The starting design is a 74-residue minibinder that lays two helices against its target, a PadR N-terminal domain-containing transcription regulator from Synergistaceae.

Target sequence: MRSNNMKKCACRGSFLERFIQPSILLLLNEEPMHGFSILKRLYKSDIMDYSSIDPTGLYRTLKKMEEAGLLASRLETENPLQTKRIYEITQEGRICLVFWKSTLLDYMAKIERLANAIPDKIEDGM

Starting binder sequence: NSGPLSPAQERLLVQHDEEMEQILADSDAELANPGLSKEQKKQIRQRPSDEMTQLFKAHLERHEQLGEEAAAAQ

Folding the sequences together gives this model.
């Protein structure tokens, strides 16, 4: 019998969206891309499971990262019916990406320590 | 997964990004109303998620189909 406690508990949640920024930077360090291409590459990523990615969050994150100077975008228009927005990583974005490696390794160590402190099961009367 | 896009795929990329940006712009315009309750703001913020997810999946399927059609024509 499934309990409503699991619906209210964060233990079934995902925090993969906390790592969406370094994932975006990694993709754009490879080549400039349209928003759709970024979304597609994340959705199909082998590195992180973004198969349930929220496109709203991606497009809002791209805007925030551009405002922070980590990305730049340009508009290319070949005719009035077609305006292409292409994102590219900036020098500041590449520096940020390198710092993300250290940050992610530090997160791994802290998460492992926390997981190791949790007992495998809870015993009555202890 | 990498490779040059066909002209039809490039048009789809532009259409996709324009539609997504419009959905978010409409949501932002609705949120600018100072008379909204906390619950109304929550609902307006959540509405784009379902619509954009459906559009992305439809556009992704079409994009892959167009890529297969272009490859078959080579």
């Amino acid at each position: 019998m499934r309990s409503n406690n699991m619906k209210k508990c964060a233990c079934r949640g995902s925090f993969l969206e906390r790592f969406i920024q370094p994932s975006i930077l990694l993709l754009l360090n490879e080549e400039p891309m349209h928003g759709f291409s970024i979304l597609k590459r994340l959705y199909k990523s082998d590195i992180m499971d973004y198969s349930s990615i929220d496109p709203t969050g991606l497009y809002r994150t791209l805007k925030k990262m551009e405002e922070a100077g980590l990305l730049a975008s340009r508009l290319e228009t070949e005719n009035p019916l077609q305006t292409k927005r292409i994102y590219e990583i900036t020098q500041e974005g590449r520096i940020c990406l390198v710092f993300w490696k250290s940050t992610l390794l530090d997160y791994m160590a802290k998460i492992e320590r926390l997981a190791n402190a949790i007992p495998d099961k809870i015993e009555d009367g202890m | 997964n990498s490779g040059p896009l066909s002209p039809a795929q490039e048009r789809l990329l532009v259409q996709h990004d324009e539609e997504m940006e419009q959905i978010l712009a409409d949501s932002d315009a609705e949120l600018a109303n100072p008379g909204l309750s906390k619950e109304q703001k929550k609902q307006i913020r959540q509405r784009p998620s379902d619509e954009m997810t459906q559009l992305f999946k439809a556009h992704l399927e079409r994009h892959e189909q167009l890529g297969e059609e272009a490859a078959a024509a080579q």

The structures here are computed, not measured, so read every effect on binding as a prediction.

The binder's first helix runs from target Lys84 and His34, past Phe36 and Tyr59, to Arg60, making a mixture of polar and nonpolar contacts. The second helix returns across target Asp54 and Pro55, then follows the target helix that carries Phe36, Leu39, Lys40, Tyr43 and Lys44. Each round makes one or more substitutions in the parent sequence, meaning the best binder so far, and is judged against it.

## Round 1: Position 17

With Asp17→Asn, the predicted association with the target deteriorates. In the first helix, Asp17 hydrogen-bonds to the backbone of target Gly35 and Phe36, and to target Tyr59. Asparagine, though nearly the same shape, keeps no stable contact. Those backbone groups lie at the start of a target helix, where a negative charge is generally welcome, so the charge probably matters. The parent sequence keeps Asp17.

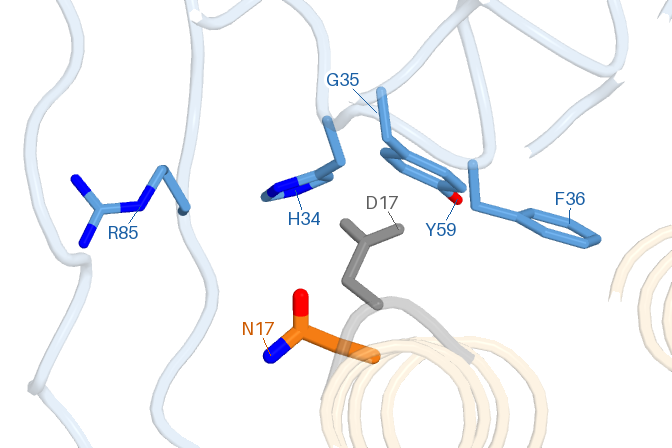
Asp17→Asn, with the old side chain in gray, the new one in orange, and target His34, Gly35, Phe36, Tyr59 and Arg85 in blue. Here and below, any dashes link polar atoms that lie close in one sampled model; some don't hold up in repeat predictions, and the text doesn't count them.

## Round 2: Positions 21, 24 and 27

Where Glu21→Lys, Leu24→His and Ser27→Pro are made, predicted affinity falls steeply. In the parent sequence, Glu21 pairs with target Arg85, Leu24 rests against target Arg60, and Ser27 grazes that same arginine. The variant cannot be placed reliably, so its contacts are unknown. A reversed charge, lost nonpolar packing and a proline within a helix could each contribute. All three are discarded.

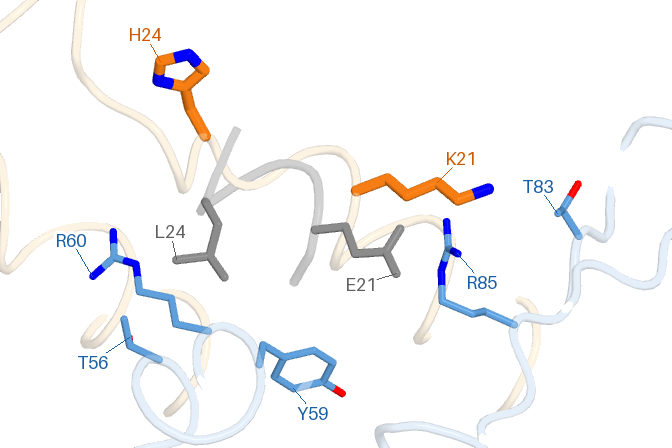
Leu24→His and Glu21→Lys, with the variant overlaid on the earlier pose, near target Tyr59, Arg60 and Arg85.

## Round 3: Positions 53 and 60

Given Thr53→Ser and Leu60→Lys, the binder is predicted to engage the target less readily. Position 53 only brushes target Pro55 either way. Leu60, in the second helix, lies against target Lys40, Tyr43 and Lys44, whereas lysine finds no lasting contact. A positive charge between two target lysines is a plausible cause, though it is not tested alone. Neither substitution is kept.

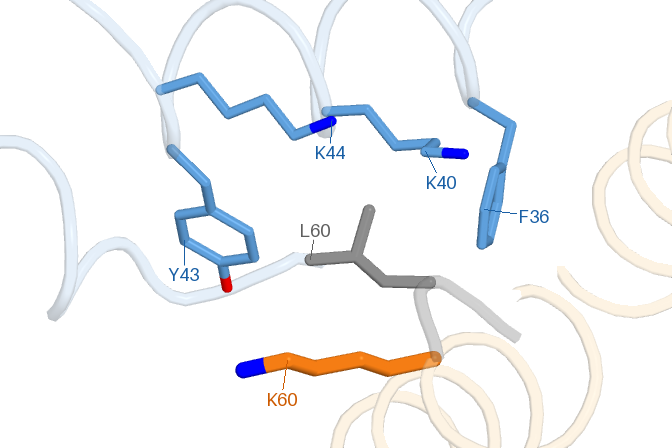
Leu60→Lys beside target Phe36, Lys40, Tyr43 and Lys44.

## Round 4: Positions 28 and 60

The prediction is that Asp28→Thr with Leu60→Phe weakens binding. Phenylalanine keeps the leucine's partners, and binder His63 and Glu64 gain polar contacts with target Lys40. Threonine, however, gives up the salt bridge from Asp28 to target Arg60. That loss may outweigh the gains, or the ring may fit less comfortably than leucine. The parent sequence stands.

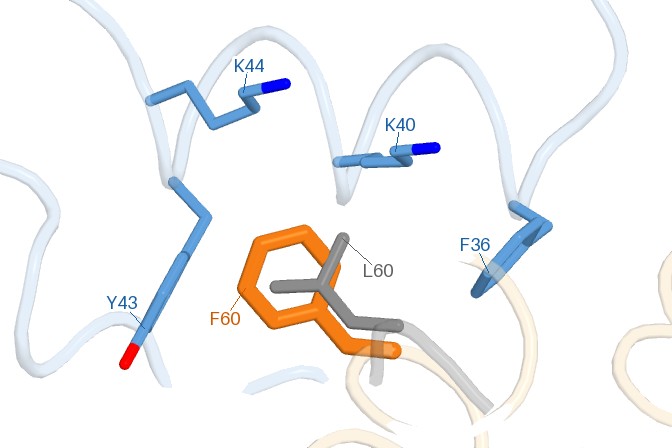
Leu60→Phe among target Phe36, Lys40, Tyr43 and Lys44.

## Round 5: Positions 48 and 56

Incorporating Pro48→Arg and Phe56→His is expected to reduce affinity sharply. Pro48 has only a glancing contact with target Thr56, but Phe56 nestles among target Phe36, Leu39, Lys40 and Tyr43. No dependable binding arrangement emerges for the variant. A smaller, more polar ring probably suits this largely nonpolar patch poorly, although the arginine may share the blame. Both are dropped.

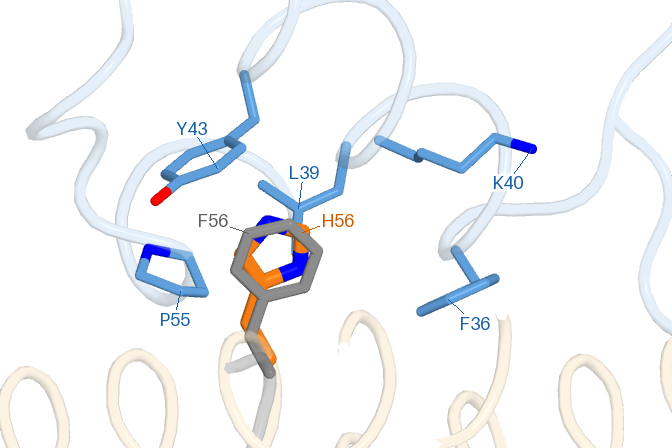
Phe56→His, with the variant superimposed on the earlier pose, near target Phe36, Leu39, Lys40 and Tyr43.

## Round 6: Positions 18 and 60

Here Glu18→Ile and Leu60→Met lower computed binding. Glu18 hardly reaches target Thr83, and isoleucine has no consistent partner. Methionine still meets target Tyr43 and Lys44 but loses Lys40, suggesting that its flexible chain fills the site less well than branched leucine. The two effects cannot be separated, and neither substitution goes forward.

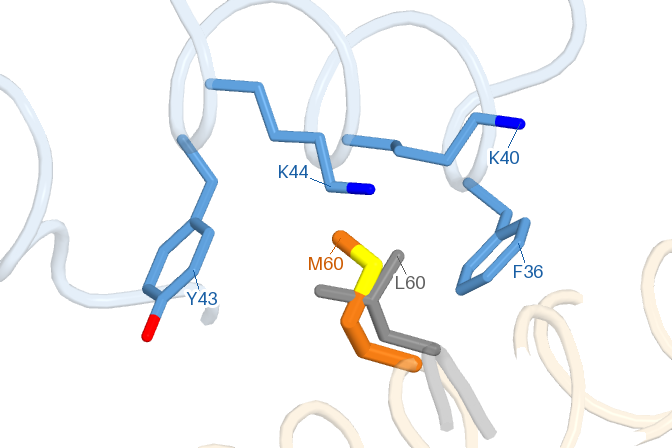
Leu60→Met next to target Phe36, Lys40, Tyr43 and Lys44.

## Round 7: Positions 27, 52 and 63

With Ser27→Gln, Met52→Ala and His63→Phe, the modelled association improves. Glutamine is long enough to hydrogen-bond to target Arg60, which serine only skims. Ala52 keeps target Pro55 but gives up methionine's contacts with target Thr56 and Tyr59, while binder Met20 and Asp17 gain packing against Pro55 and Tyr59, respectively. Phe63 leans on target Phe36, without the histidine's contact to target Lys40.

The new hydrogen bond, closer seating and a less polar ring may all help. The three enter the parent sequence together.

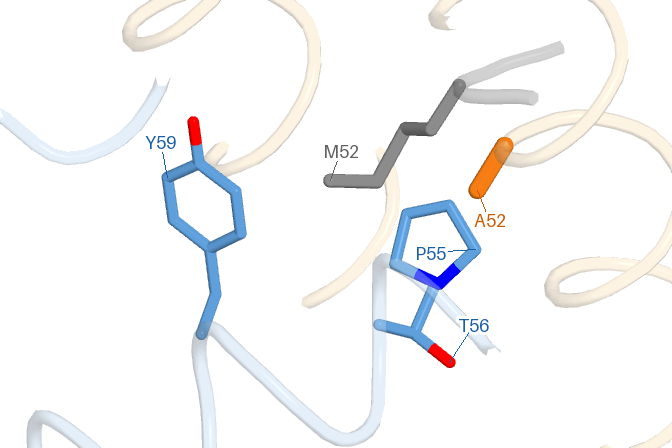
Met52→Ala facing target Pro55, Thr56 and Tyr59.

## Round 8: Positions 49 and 60

Where Ser49→Tyr and Leu60→Lys are made, predicted affinity slips. Tyrosine trades serine's hydrogen bond to target Asp54 for packing on that residue and a hydrogen bond to the backbone of target Ser52. Lys60 touches target Lys40 and Tyr43 this time, but lacks leucine's contacts with target Phe36 and Lys44. Charge repulsion again seems plausible, and the pair is set aside.

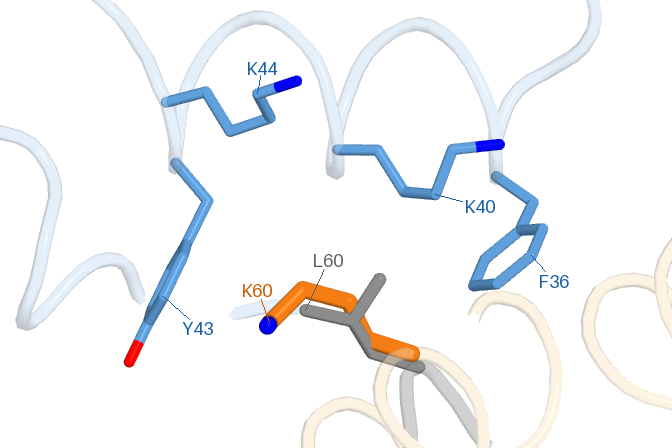
Leu60→Lys with target Phe36, Lys40, Tyr43 and Lys44.

## Round 9: Position 49

Carrying Ser49→Ala, the binder is predicted to bind about as before. The hydrogen bond to target Asp54 disappears, leaving faint contacts with target Asp54, Pro55 and Thr56. That bond apparently adds little, perhaps because water can satisfy the same groups. The parent sequence retains serine.

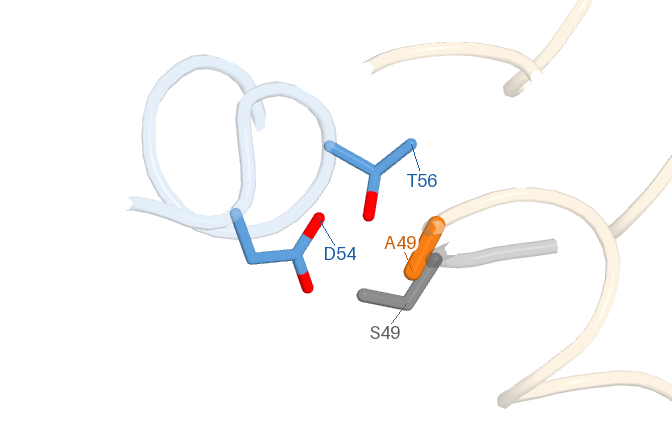
Ser49→Ala near target Asp54 and Thr56.

## Round 10: Positions 7, 10 and 64

The expectation is that Pro7→Arg, Glu10→Leu and Glu64→Gly weaken binding. Position 7 has no firm target contact in either form. The other two substitutions remove salt bridges, from Glu10 to target Lys84 and from Glu64 to target Lys44. Leucine merely grazes target Glu78, and glycine holds nothing. Lost charge pairing is a likely explanation, and glycine may also loosen the helix. None is adopted.

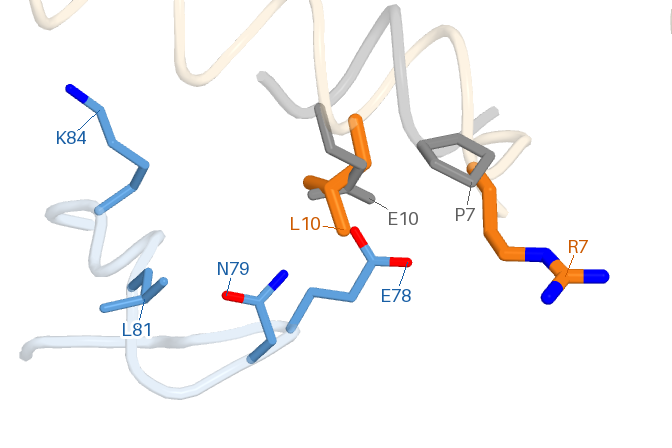
Glu10→Leu and Pro7→Arg near target Glu78, Asn79, Leu81 and Lys84.

## Round 11: Positions 13, 23 and 63

Incorporating Leu13→Glu, Ile23→Arg and Phe63→His leaves predicted affinity about level. Glu13 preserves leucine's packing against target His34 and Phe36, adding a hydrogen bond to His34 and a salt bridge to target Lys84. Arg23 loses a marginal contact with target Thr56, and either ring at position 63 meets target Phe36. The cost of stripping water from polar groups may cancel the new bonds, or the substitutions may offset one another. The parent sequence is unchanged.

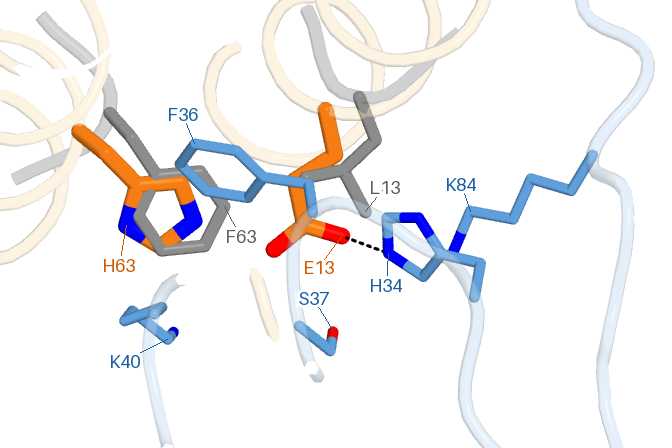
Leu13→Glu and Phe63→His around target His34, Phe36, Lys40 and Lys84.

## Round 12: Position 52

Here Ala52→Leu lowers modelled binding. Alanine sits against target Pro55, whereas leucine meets target Thr56 instead, and binder Glu21 switches its salt bridge from target Lys63 to Arg85. The extra bulk may shift how the binder sits. Alanine stays, although this comparison does not show that it caused the gain in round 7.

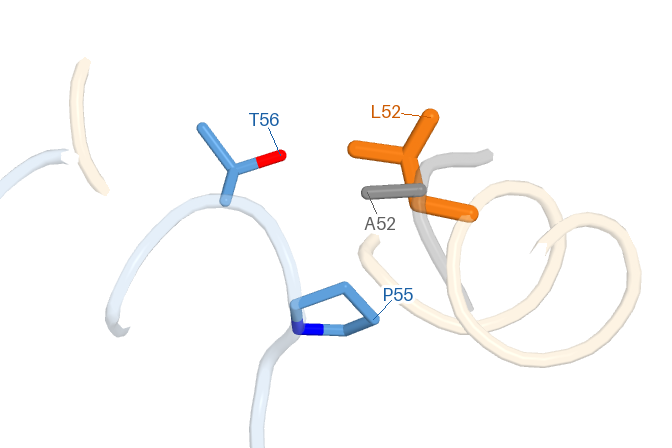
Ala52→Leu beside target Pro55 and Thr56.

## Round 13: Position 39

With Glu39→Asp, the computed association seems to hold. Neither side chain at this second-helix position makes sustained contact with the target, and the charge is conserved, which probably explains the indifference. Glu39 remains.

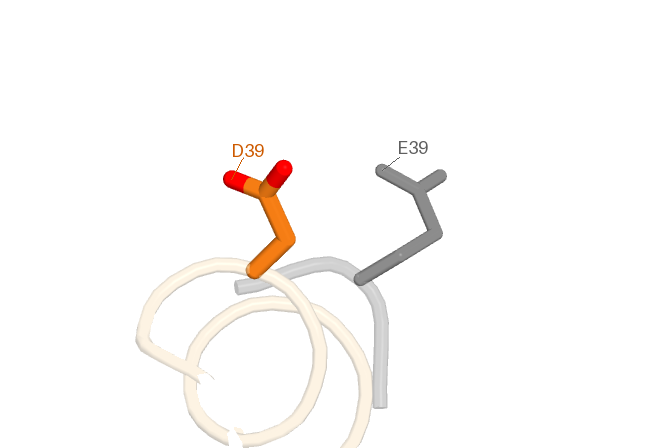
Glu39→Asp, with the old binder overlaid on the new pose and no target residue near enough to draw.

## Round 14: Position 48

Where Pro48→Ala is made, predicted affinity climbs steeply. Both residues only brush target Thr56, so the contacts do not explain the gain. The backbone might: position 48 lies in the second helix, and proline lacks the amide hydrogen needed for regular helical bonding. Alanine could steady the helix that presents binder Phe56 and Leu60. Ala48 joins the parent sequence.

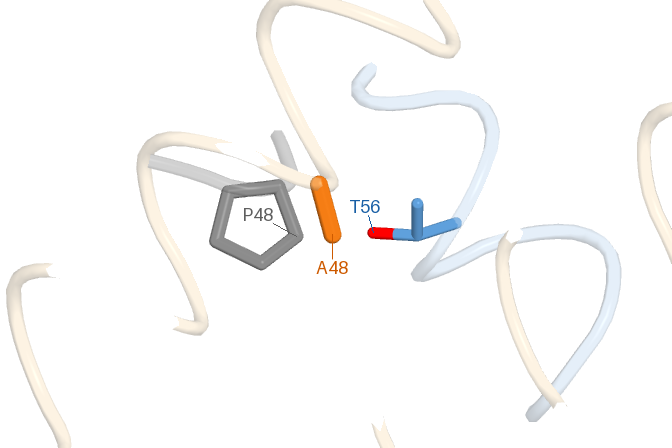
Pro48→Ala next to target Thr56.

## Round 15: Positions 13 and 59

Given Leu13→Ala and His59→Tyr, the binder is predicted to bind more readily. Ala13 still touches target His34 and Phe36, while binder position 59 stays at the fringe of Phe36. Nearby, binder Glu10 gains packing against target His34 and Lys84, and binder His16 gains a hydrogen bond to the target's Tyr59. A smaller residue 13 may let the first helix settle closer, but neither substitution is tested alone. Both are carried forward.

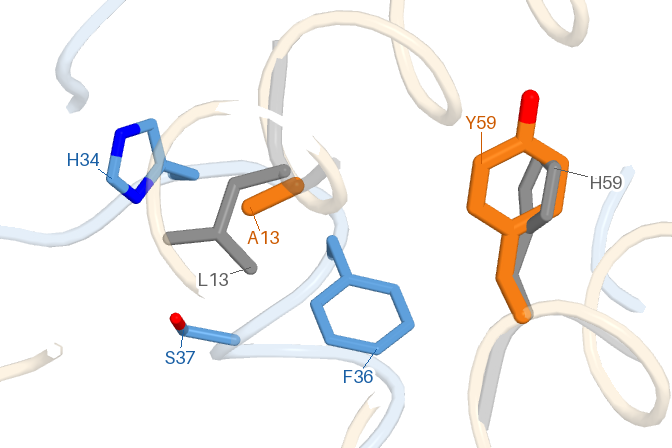
Leu13→Ala and His59→Tyr near target His34, Phe36 and Ser37.

## Round 16: Positions 40 and 57

The prediction is that Gln40→Glu and Lys57→His leave binding essentially unchanged. Binder position 40 has no regular partner before or after, and histidine lies against target Tyr43 as Lys57 does. That contact appears not to need lysine specifically. Neither substitution is retained.

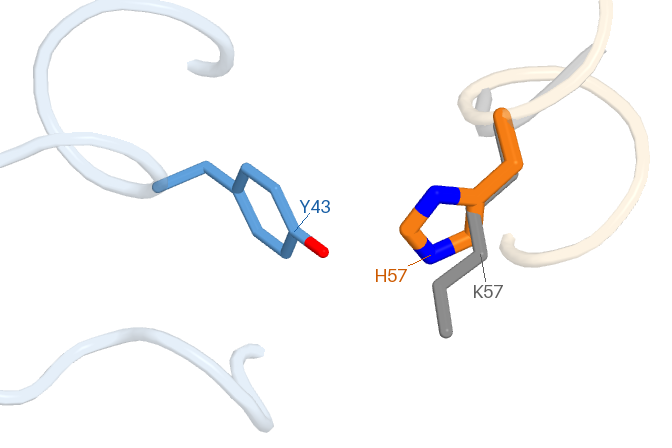
Lys57→His alongside target Tyr43.

## Round 17: Positions 49 and 56

Incorporating Ser49→Tyr and Phe56→His is expected to reduce affinity. Tyr49 replaces the hydrogen bond to target Asp54 with packing against Asp54 and Pro55. His56 keeps phenylalanine's neighbours, yet binder Lys57 and Leu60 both lose touch with target Tyr43. The polar ring may anchor this stretch less well, although tyrosine at 49 also appears in the setback of round 8. Both are discarded.

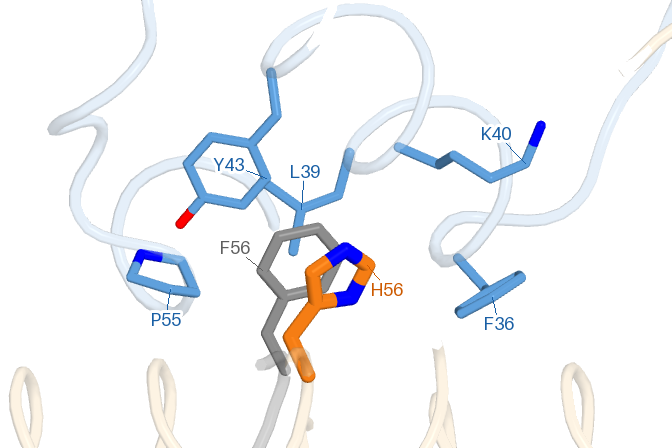
Phe56→His among target Phe36, Leu39, Lys40, Tyr43 and Pro55.

## Round 18: Position 14

Here Val14→Thr keeps predicted binding steady. Threonine has valine's branched shape and rests against the same target residues, Gln82 and Lys84, whose polar surroundings probably accommodate its hydroxyl. The parent sequence keeps valine.

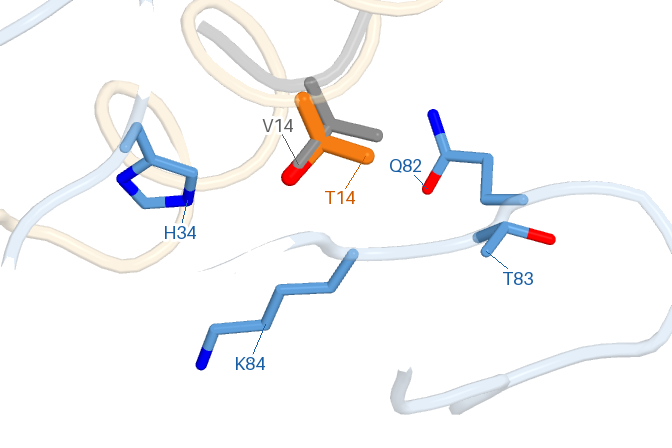
Val14→Thr near target His34, Gln82, Thr83 and Lys84.

## The resulting design

The best design is the one from round 15, predicted to bind far better than the start. It carries Leu13→Ala, Ser27→Gln, Pro48→Ala, Met52→Ala, His59→Tyr and His63→Phe, and its interface is modelled with confidence.

Final binder sequence: NSGPLSPAQERLAVQHDEEMEQILADQDAELANPGLSKEQKKQIRQRASDEATQLFKAYLERFEQLGEEAAAAQ

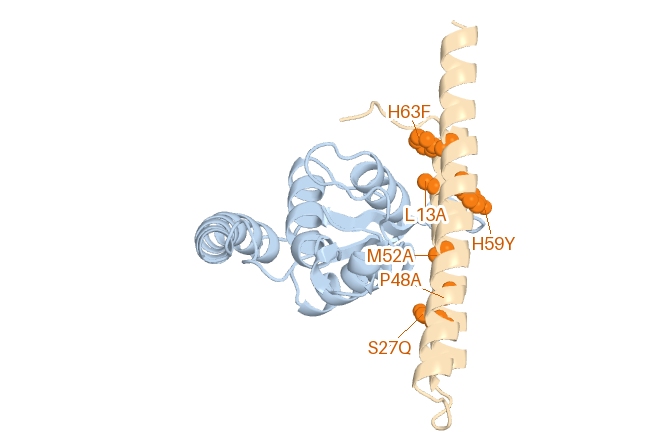
The whole final complex, with the target in pale blue, the binder in pale orange and the side chains that differ from the start as orange spheres.

On the binder's first helix, the predictions favor aspartate at 17, facing the backbone of target Gly35 and Phe36, where even asparagine falls short. Binder His16 and Met20 cover target Tyr59, while Leu24, Gln27 and Asp28 meet target Arg60 with packing, a hydrogen bond and opposite charge. On the second helix, they favor Phe56 and Leu60 against the target surface from Phe36 to Lys44, with a ring at 63. Glutamates at 10 and 64 pair with target lysines. Apart from Asp17, these preferences rest on modelled contacts or combined substitutions.

Small side chains also have a place: alanine is favored over proline at 48 and over leucine at 52, and does well at 13 alongside tyrosine at 59. Binder positions 14, 39, 40 and 57 tolerate the substitutions tried, and 49 tolerates alanine. The predictions argue against proline within the helices, histidine at 56, lysine at 60, and removing the acidic residues that face this target's lysines and arginines.